The binder, a nanobody, covers a largely helical surface on the toxin HigB-2 from Desulfovibrio sp., formed by the target's C-terminal stretch and a short segment near its N-terminus. All structures and binding outcomes here come from computed predictions, not measurements.

Target sequence: MRFFKLRNFERFAIKEGIPDETLKDVVAQMEAGQINANLGGLVYKQRLARPGEGKSGGYRVLLFYRQGERVFFAFGFAKASMANISQKDLTILKEQAKVLMQQPEESLGIMLKNGIIIEI

Starting nanobody: EVQLQASGGGLVQAGGSLRLSCAASRSISSFVLMGWYRQAPGKQRELVASILVFGDAFYPDSVKGRFAISRDNAENTVYLQMNSLKPEDTAVYYCNTLVGGGREFWGQGTQVTVSS

Backbone model:
């Protein structure tokens, strides 16, 4: 199973102090069948647990996920900040997920070297 | 086969702006990643901006906040807007693309010269 962050998500994770282990725990829950929201097109919205901040509420993460294969963490936000994803934005996310999930190992290697994606 | 043509380079005073263009021979809507690199004499080629299909951009710290990459699918062109230019930005600038399947294509360079 390979785990990636998009650059926008990496900036969010650094800003909020979210460790990579927490991200891997989200995916472990999904692999065990705990899907919070399947938005279609390999796009998922999952709750992100935040140790030590029980009263602030959690985060939500948008990620591209294919079971047993790959994950790309695409967006993160506080639960109060985004009530609904627009249909236009969801369409864009589904197209992005389709393109990224189809990439062979050689393309992933180029994208990692470029820095546009980060592997955990 | 993809052909890329970079243009828009030139001589500019420090603090000035330039916009580079990278025109593609095919629709860029299918390109996974497009990027701008630069190479100064005696230095290694370095990334200055990249843009993922549908929007994520990456910039190294040396240009962050000064350079902006964008895509125009209707014109099959990727742009690099360079603002607050410094003499250290003097280089030949190249664009490239990743089209999927691990295949990269590079354009010819365009010279940018920033005078103090």
């Amino acid at each position: 199973m390979r785990f990636f962050k998009l650059r926008n998500f990496e900036r969010f994770a650094i800003k909020e102090g979210i460790p990579d282990e927490t991200l891997k725990d989200v995916v472990a829950q999904m692999e065990a069948g705990q899907i919070n929201a399947n938005l279609g097109g390999l796009v998922y919205k999952q709750r992100l647990a935040r140790p030590g901040e029980g009263k602030s509420g959690g985060y939500r993460v948008l990620l591209f996920y294919r079971q047993g294969e790959r994950v790309f963490f695409a967006f993160g936000f506080a639960k109060a900040s985004m009530a609904n994803i627009s249909q236009k934005d969801l369409t864009i996310l589904k197209e992005q997920a389709k393109v990224l999930m189809q990439q062979p190992e050689e393309s992933l290697g180029i994208m990692l070297k470029n820095g546009i994606i980060i592997e955990i | 086969e993809v052909q890329l043509q970079a243009s828009g380079g030139g001589l500019v005073q420090a603090g000035g702006s330039l916009r580079l263009s990278c025109a593609a021979s095919r629709s860029i809507s299918s390109f996974v990643l497009m990027g701008w690199y630069r190479q100064a004499p005696g230095k290694q080629r370095e990334l200055v901006a990249s843009i993922l299909v549908f929007g994520d951009a990456f910039y190294p710290d040396s240009v962050k906040g000064r350079f902006a990459i964008s895509r125009d699918n209707a014109e099959n062109t990727v742009y690099l807007q360079m603002n607050s230019l410094k003499p250290e930005d003097t280089a030949v600038y190249y664009c490239n693309t990743l089209v999927g399947g691990g295949r990269e294509f590079w354009g010819q360079g365009t010279q940018v010269t920033v005078s103090s």

Residues are numbered sequentially along each chain, not by an antibody scheme. Every change is to the binder.

## Design 1: position 104

Glutamate 104, in CDR3, rests against the target's Ile110. If it is changed to aspartate, the binder is expected to bind far worse. No reliable complex emerges; the shorter side chain may bring its charge too close to a hydrophobic surface.

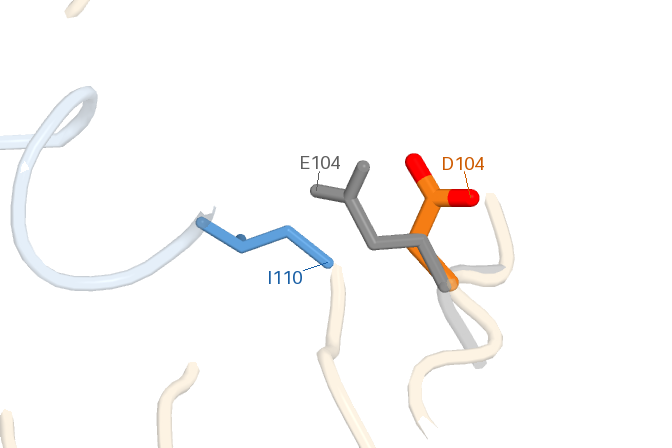
Glutamate 104 (old side chain, gray) to aspartate (new, orange) beside the target's Ile110 (blue), overlaid on the earlier pose. Throughout, dashed lines are the polar contacts of just the one model drawn; the description keeps to bonds found in a majority of the models.

## Design 2: position 58

Phenylalanine 58, in CDR2, lies on the target's Arg7, Gly115 and Ile116. With isoleucine here, the binder is predicted to stick worse than the starting design. Isoleucine keeps those neighbours and adds Asn114, but the binder's Tyr37 loses its hydrogen bond to that asparagine. A flat ring probably fits better.

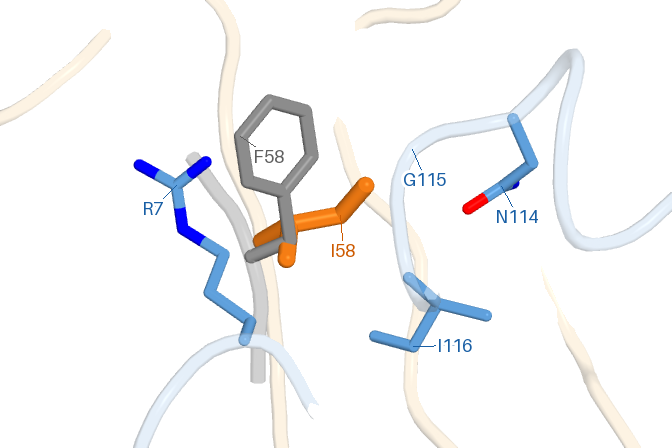
Phenylalanine 58 to isoleucine, with target Arg7, Asn114, Gly115 and Ile116.

## Design 3: position 101

Glycine 101, in CDR3, only grazes the target's Gln103, Pro104 and Ser107. Changing it to proline is a large predicted setback. Proline settles against Pro104, but the loop may need glycine's backbone freedom.

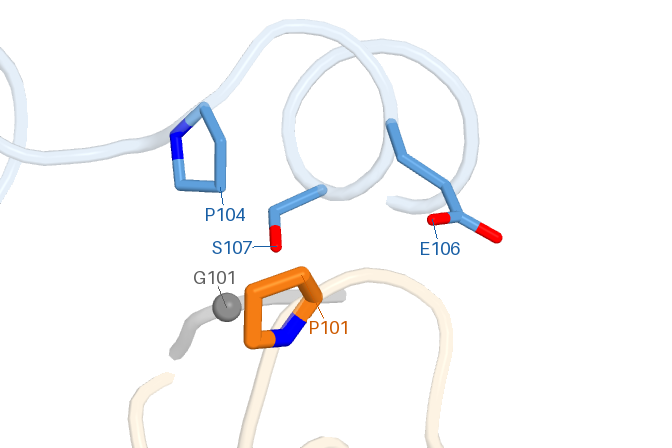
Glycine 101 to proline, with target Pro104, Glu106 and Ser107.

## Design 4: positions 52 and 102

Leucine 52 to phenylalanine comes with glycine 102 to leucine. The leucine being replaced touches the target's Leu6, Leu100 and Ile116, and the glycine's backbone hydrogen-bonds to Ser107. Given both changes, the binder is expected to bind far worse. Its placement becomes uncertain, and either larger residue could crowd the interface.

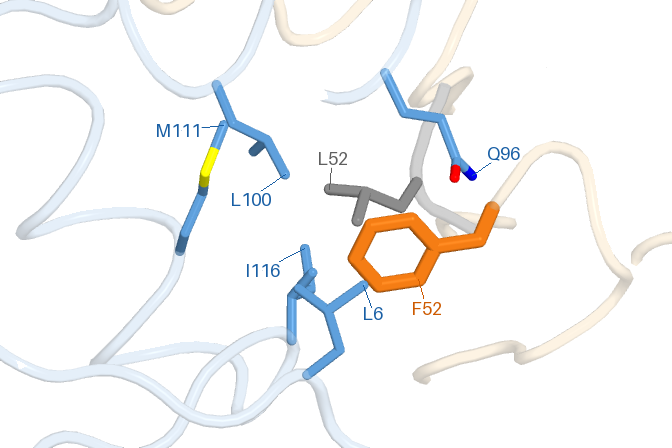
Leucine 52 to phenylalanine, with target Leu6, Leu100 and Ile116.

## Design 5: position 100

Glycine 100, in CDR3, makes only glancing contact with the target's Gln103 and Ser107. The binder bearing asparagine here is predicted to stick better than the starting design, and the change is carried forward. The new amide hydrogen-bonds to Gln103, plausibly anchoring the loop. The binder's Asp56 also gains hydrogen bonds to the backbone of target Arg7 and Asn8.

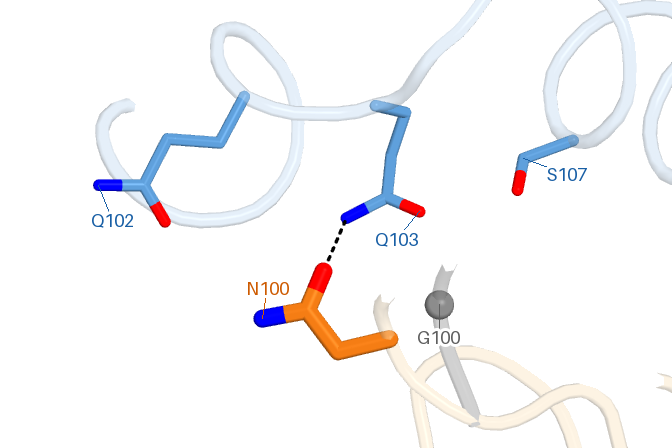
Glycine 100 to asparagine, with target Gln102, Gln103 and Ser107.

## Design 6: positions 58 and 102

Phenylalanine 58 to valine is paired with glycine 102 to arginine. The ring touches the target's Arg7 and Gly115, and the glycine bonds to Ser107. The pair is a predicted setback. Valine meets Gly115 and Ile116 but leaves Arg7, while the new arginine merely brushes Ser107. The binder also loses contacts with target Gln96, Val99 and Met111. Either change could be responsible.

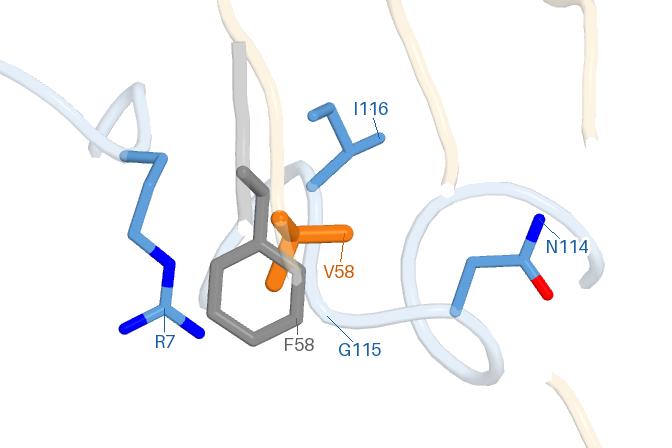
Phenylalanine 58 to valine, with target Arg7, Gly115 and Ile116.

## Design 7: position 50

Serine 50, in CDR2, hydrogen-bonds to the target's Asn114. If it becomes histidine, the binder is predicted to bind far worse. No dependable pose is found, perhaps because a ring cannot fit where the binder's Leu33, Tyr37 and Leu47 already surround Asn114.

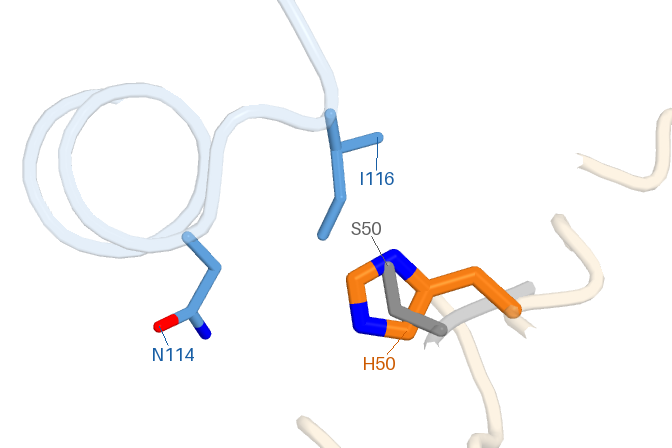
Serine 50 to histidine, with target Asn114 and Ile116.

## Design 8: position 56

Aspartate 56, in CDR2, hydrogen-bonds to the target's Asn8 and the backbone of Arg7 and Asn8. With tryptophan here, the binder is predicted to stick worse than the best design so far. The ring leans on Leu6, Phe75 and Gln96, which apparently does not repay the lost bonds. The binder's Val53 also lets go of target Gln96 and Val99.

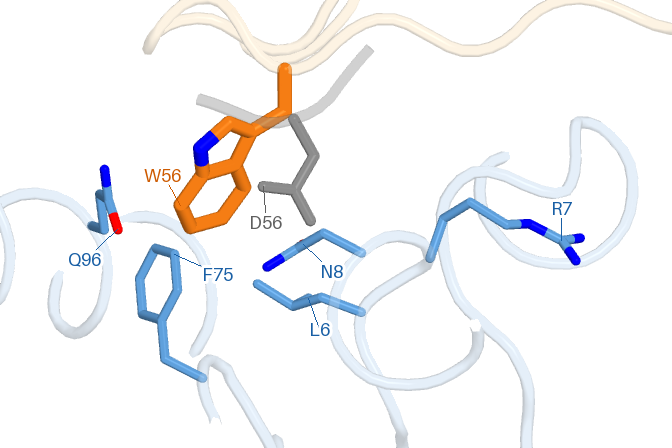
Aspartate 56 to tryptophan, with target Leu6, Arg7, Asn8, Phe75 and Gln96.

## Design 9: position 33

Leucine 33, in CDR1, nestles against the target's Met111, Asn114 and Ile116. Changing it to lysine is a large predicted setback. The complex cannot be modelled with confidence, probably because a charge is costly in this mostly hydrophobic spot.

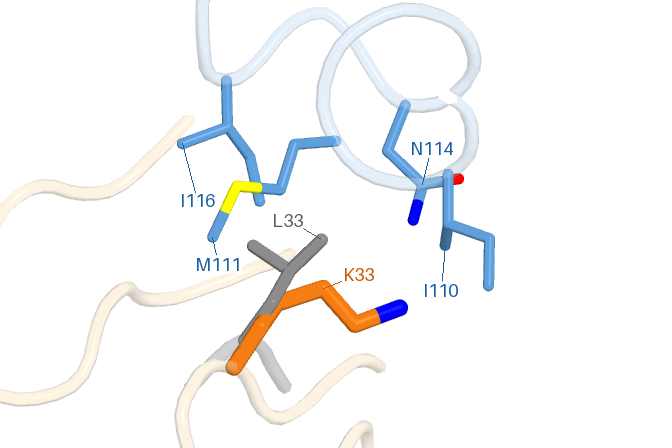
Leucine 33 to lysine, with target Met111, Asn114 and Ile116.

## Design 10: position 98

Leucine 98, in CDR3, sits against the target's Ser107, Ile110 and Met111. Given phenylalanine here, the binder is expected to bind far worse. No trustworthy pose remains, suggesting that the rigid ring is too bulky for this helix face.

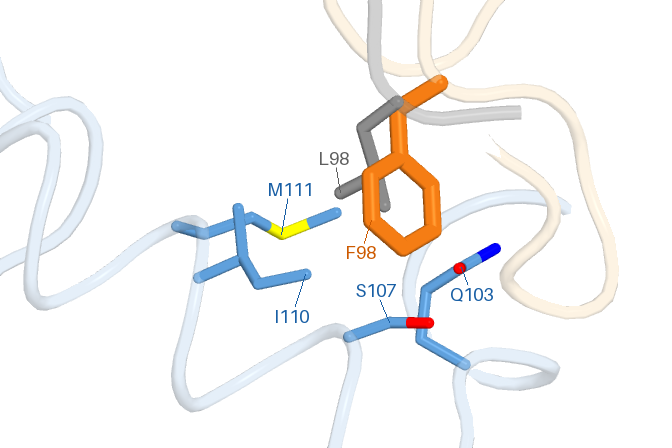
Leucine 98 to phenylalanine, with target Ser107, Ile110 and Met111.

## Design 11: positions 33 and 101

Leucine 33 to isoleucine accompanies glycine 101 to alanine. The leucine contacts the target's Met111, Asn114 and Ile116, and the glycine skims Gln103, Pro104 and Ser107. This binder is predicted to stick far worse than the best design so far. Its pose is unresolved; altered branching or a stiffer loop could each be the cause.

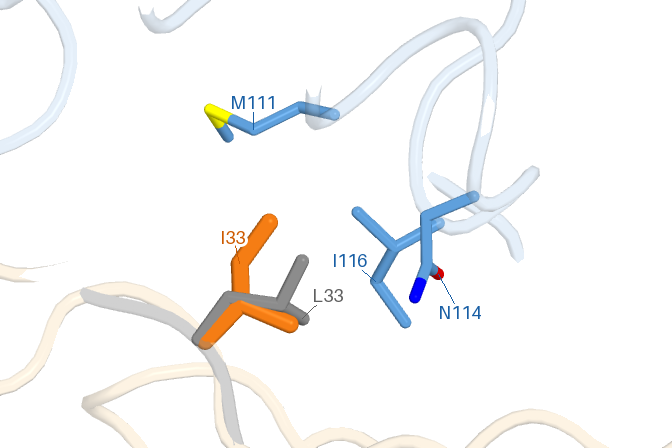
Leucine 33 to isoleucine, overlaid on the earlier pose, with target Met111, Asn114 and Ile116.

## Design 12: positions 52 and 100

Leucine 52 to arginine joins asparagine 100 to valine. The leucine touches the target's Leu6, Leu100 and Ile116, and the asparagine bonds to Gln103. Together they are a large predicted setback, leaving no credible complex. Arginine brings charge to a hydrophobic patch and valine's side chain cannot hydrogen-bond, so both may contribute.

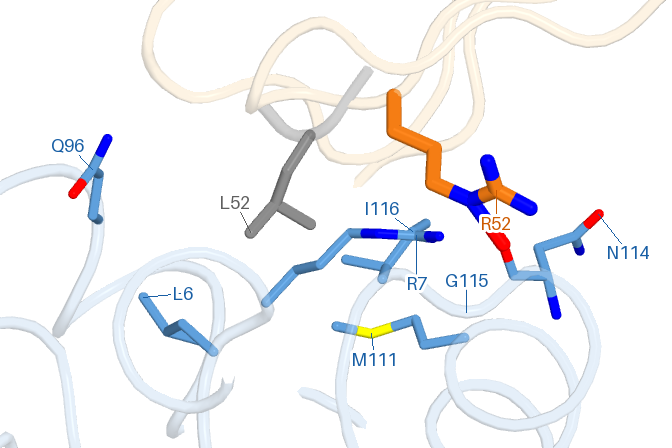
Leucine 52 to arginine, with target Leu6, Met111 and Ile116.

## Design 13: positions 56 and 98

Aspartate 56 to asparagine is combined with leucine 98 to phenylalanine. The aspartate holds the target's Arg7 and Asn8, and the leucine meets Ser107, Ile110 and Met111. With both changes, the binder is expected to bind far worse. The pose is again uncertain, as with Phe98 alone, so this says little about Asn56.

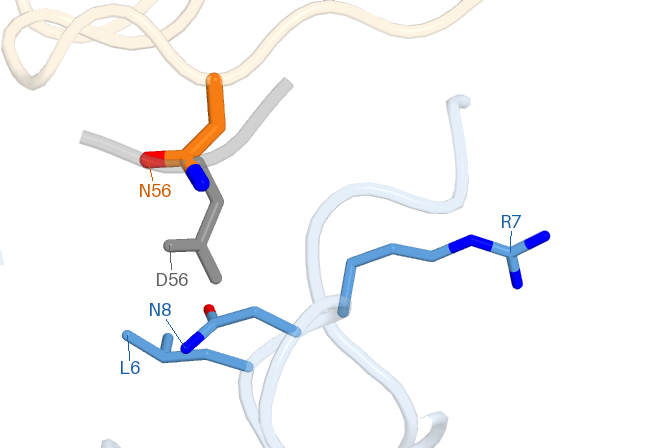
Aspartate 56 to asparagine, with target Leu6, Arg7 and Asn8.

## Design 14: position 58

Phenylalanine 58 rests on the target's Arg7 and Gly115. The binder bearing glutamate here is predicted to stick far worse than the best design so far. Glutamate forms salt bridges with Arg7 and Arg11, but the binder loses its Ser50 bond to target Asn114, Val53 bond to Gln96 and Leu33 contact with Ile116. Exposed charge pairs seem a poor substitute for the ring's packing.

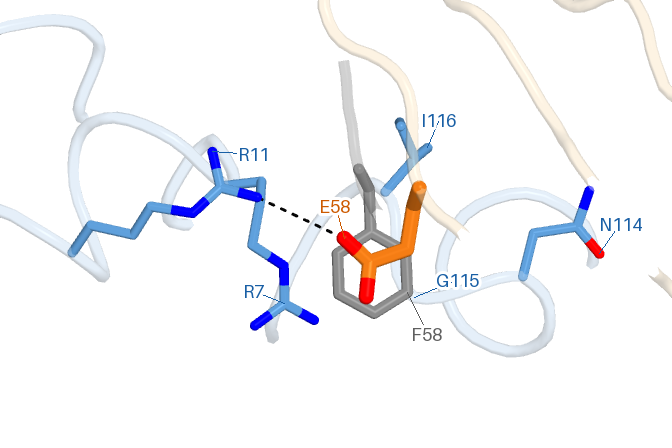
Phenylalanine 58 to glutamate, with target Arg7, Arg11 and Gly115.

## Design 15: positions 53 and 57

Valine 53 to phenylalanine comes with alanine 57 to threonine, both in CDR2. The valine touches the target's Val99 and bonds through its backbone to Gln96; the alanine grazes Arg7, Arg11 and Ile116. The pair is a predicted improvement, and both are carried forward.

Phe53 gives up the backbone bond but spreads across target Gln96, Val99 and Leu100, while Thr57 stays peripheral. The binder's Phe54 now reaches target Leu6 and Leu100, and Asp56 forms a salt bridge with Arg11. Fuller hydrophobic coverage is a plausible reason, though neither change is tested alone.

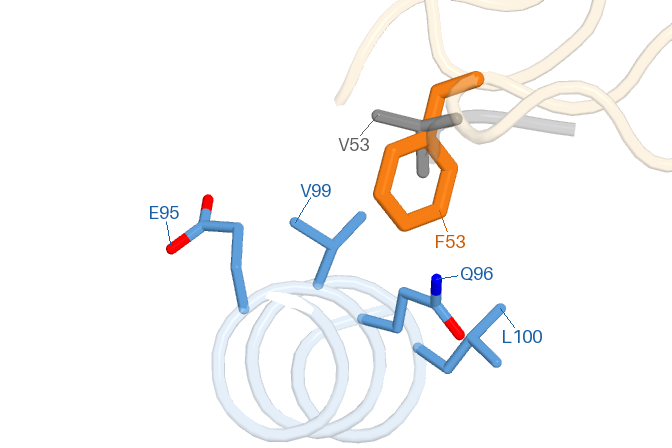
Valine 53 to phenylalanine, with target Gln96, Val99 and Leu100.

## Design 16: positions 33 and 53

Leucine 33 to serine is paired with phenylalanine 53 to isoleucine. The leucine covers the target's Met111, Asn114 and Ile116, and the ring covers Gln96, Val99 and Leu100. Given these changes, the binder is predicted to bind far worse. Ser33 hydrogen-bonds to Asn114, but the binder's Tyr37 loses its bond there, and Ile53 scarcely reaches Val99. Both changes shrink hydrophobic contact, which may explain the drop.

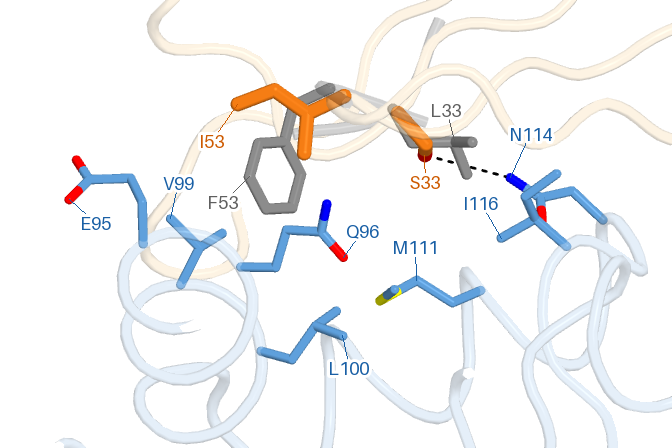
Leucine 33 to serine and phenylalanine 53 to isoleucine, with target Val99, Met111, Asn114 and Ile116.

## Design 17: positions 32 and 52

Valine 32 to histidine joins leucine 52 to tyrosine, replacing residues that touch the target's Gln103 and Ile116, respectively. This binder is predicted to stick far worse than the best design so far. No convincing pose appears; either ring may be too large.

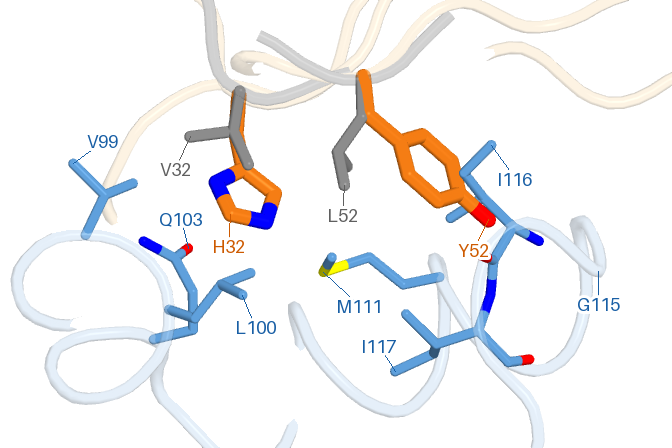
Valine 32 to histidine and leucine 52 to tyrosine, overlaid on the earlier pose, with target Gln103 and Ile116.

## Design 18: positions 53 and 101

Phenylalanine 53 to tyrosine accompanies glycine 101 to asparagine. The ring lies across the target's Gln96, Val99 and Leu100, and the glycine skims Gln103, Pro104 and Ser107. The pair is a large predicted setback. Tyr53 leaves its patch to hydrogen-bond with target Glu95, Asn101 hardly meets Pro104, and the binder's Gly102 loses its bond to Ser107. The displaced ring and the lost glycine are both suspects.

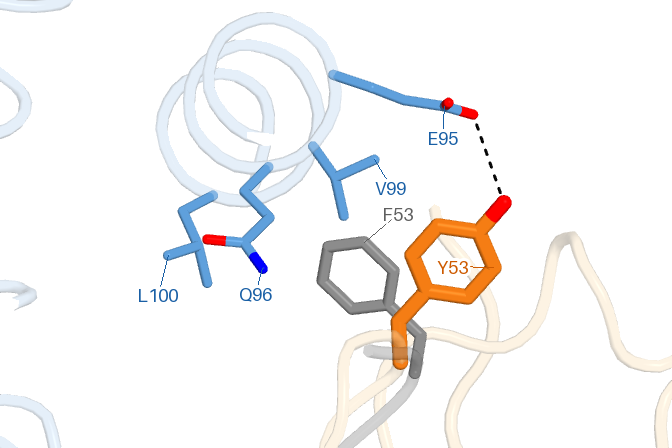
Phenylalanine 53 to tyrosine, with target Glu95, Gln96, Val99 and Leu100.

## Design 19: position 54

Phenylalanine 54, in CDR2, touches the target's Leu6, Gln96 and Leu100. If it becomes threonine, the binder is predicted to bind better, and the change is kept. Threonine retains only Gln96, while the binder's Asp56 trades its salt bridge with target Arg11 for a hydrogen bond to Asn8. These contacts do not clearly explain the gain.

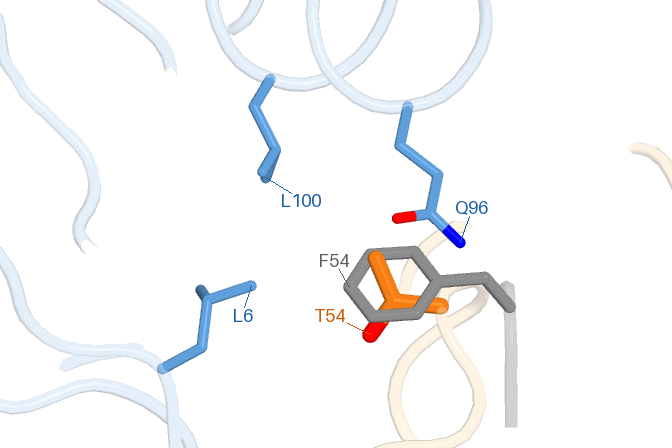
Phenylalanine 54 to threonine, with target Leu6, Gln96 and Leu100.

## The resulting binder

Design 19 is the best overall, carrying Phe53, Thr54, Thr57 and Asn100. Its interface is modelled confidently, and it is predicted to bind far better than the start.

Final sequence: EVQLQASGGGLVQAGGSLRLSCAASRSISSFVLMGWYRQAPGKQRELVASILFTGDTFYPDSVKGRFAISRDNAENTVYLQMNSLKPEDTAVYYCNTLVNGGREFWGQGTQVTVSS

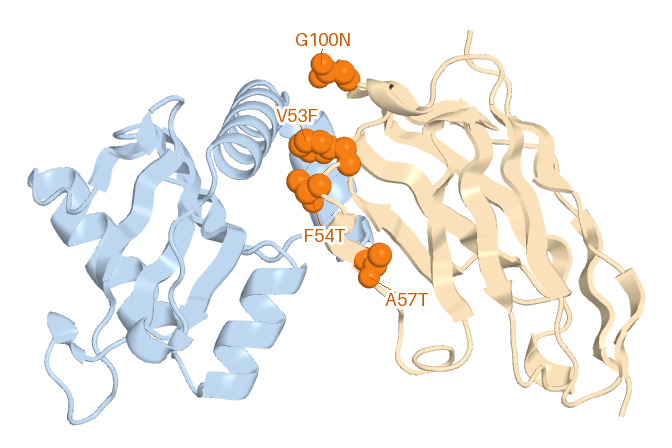
The final complex, with the target pale blue, the binder pale orange and side chains that differ from the start as orange spheres.

## What this target wants

The predictions favor close-fitting hydrophobic side chains: leucines at binder positions 33, 52 and 98 against the target's Ile110, Met111 and Ile116, and phenylalanines at 53, over Val99 and Leu100, and at 58, over Arg7, Gly115 and Ile116. The evidence at 52 and 53 comes only from paired changes.

They also favor specific polar partners: the binder's Tyr37 and Ser50 for target Asn114, Asp56 for Arg7 and Asn8, and Asn100 for Gln103. In the predictions, binder position 104 does better with glutamate than aspartate, 54 with threonine than phenylalanine, and every design replacing Gly101 fares far worse.

The predictions argue against extra bulk at binder positions 50 and 98, charge at 33, and trading established packing for a new salt bridge or hydrogen bond.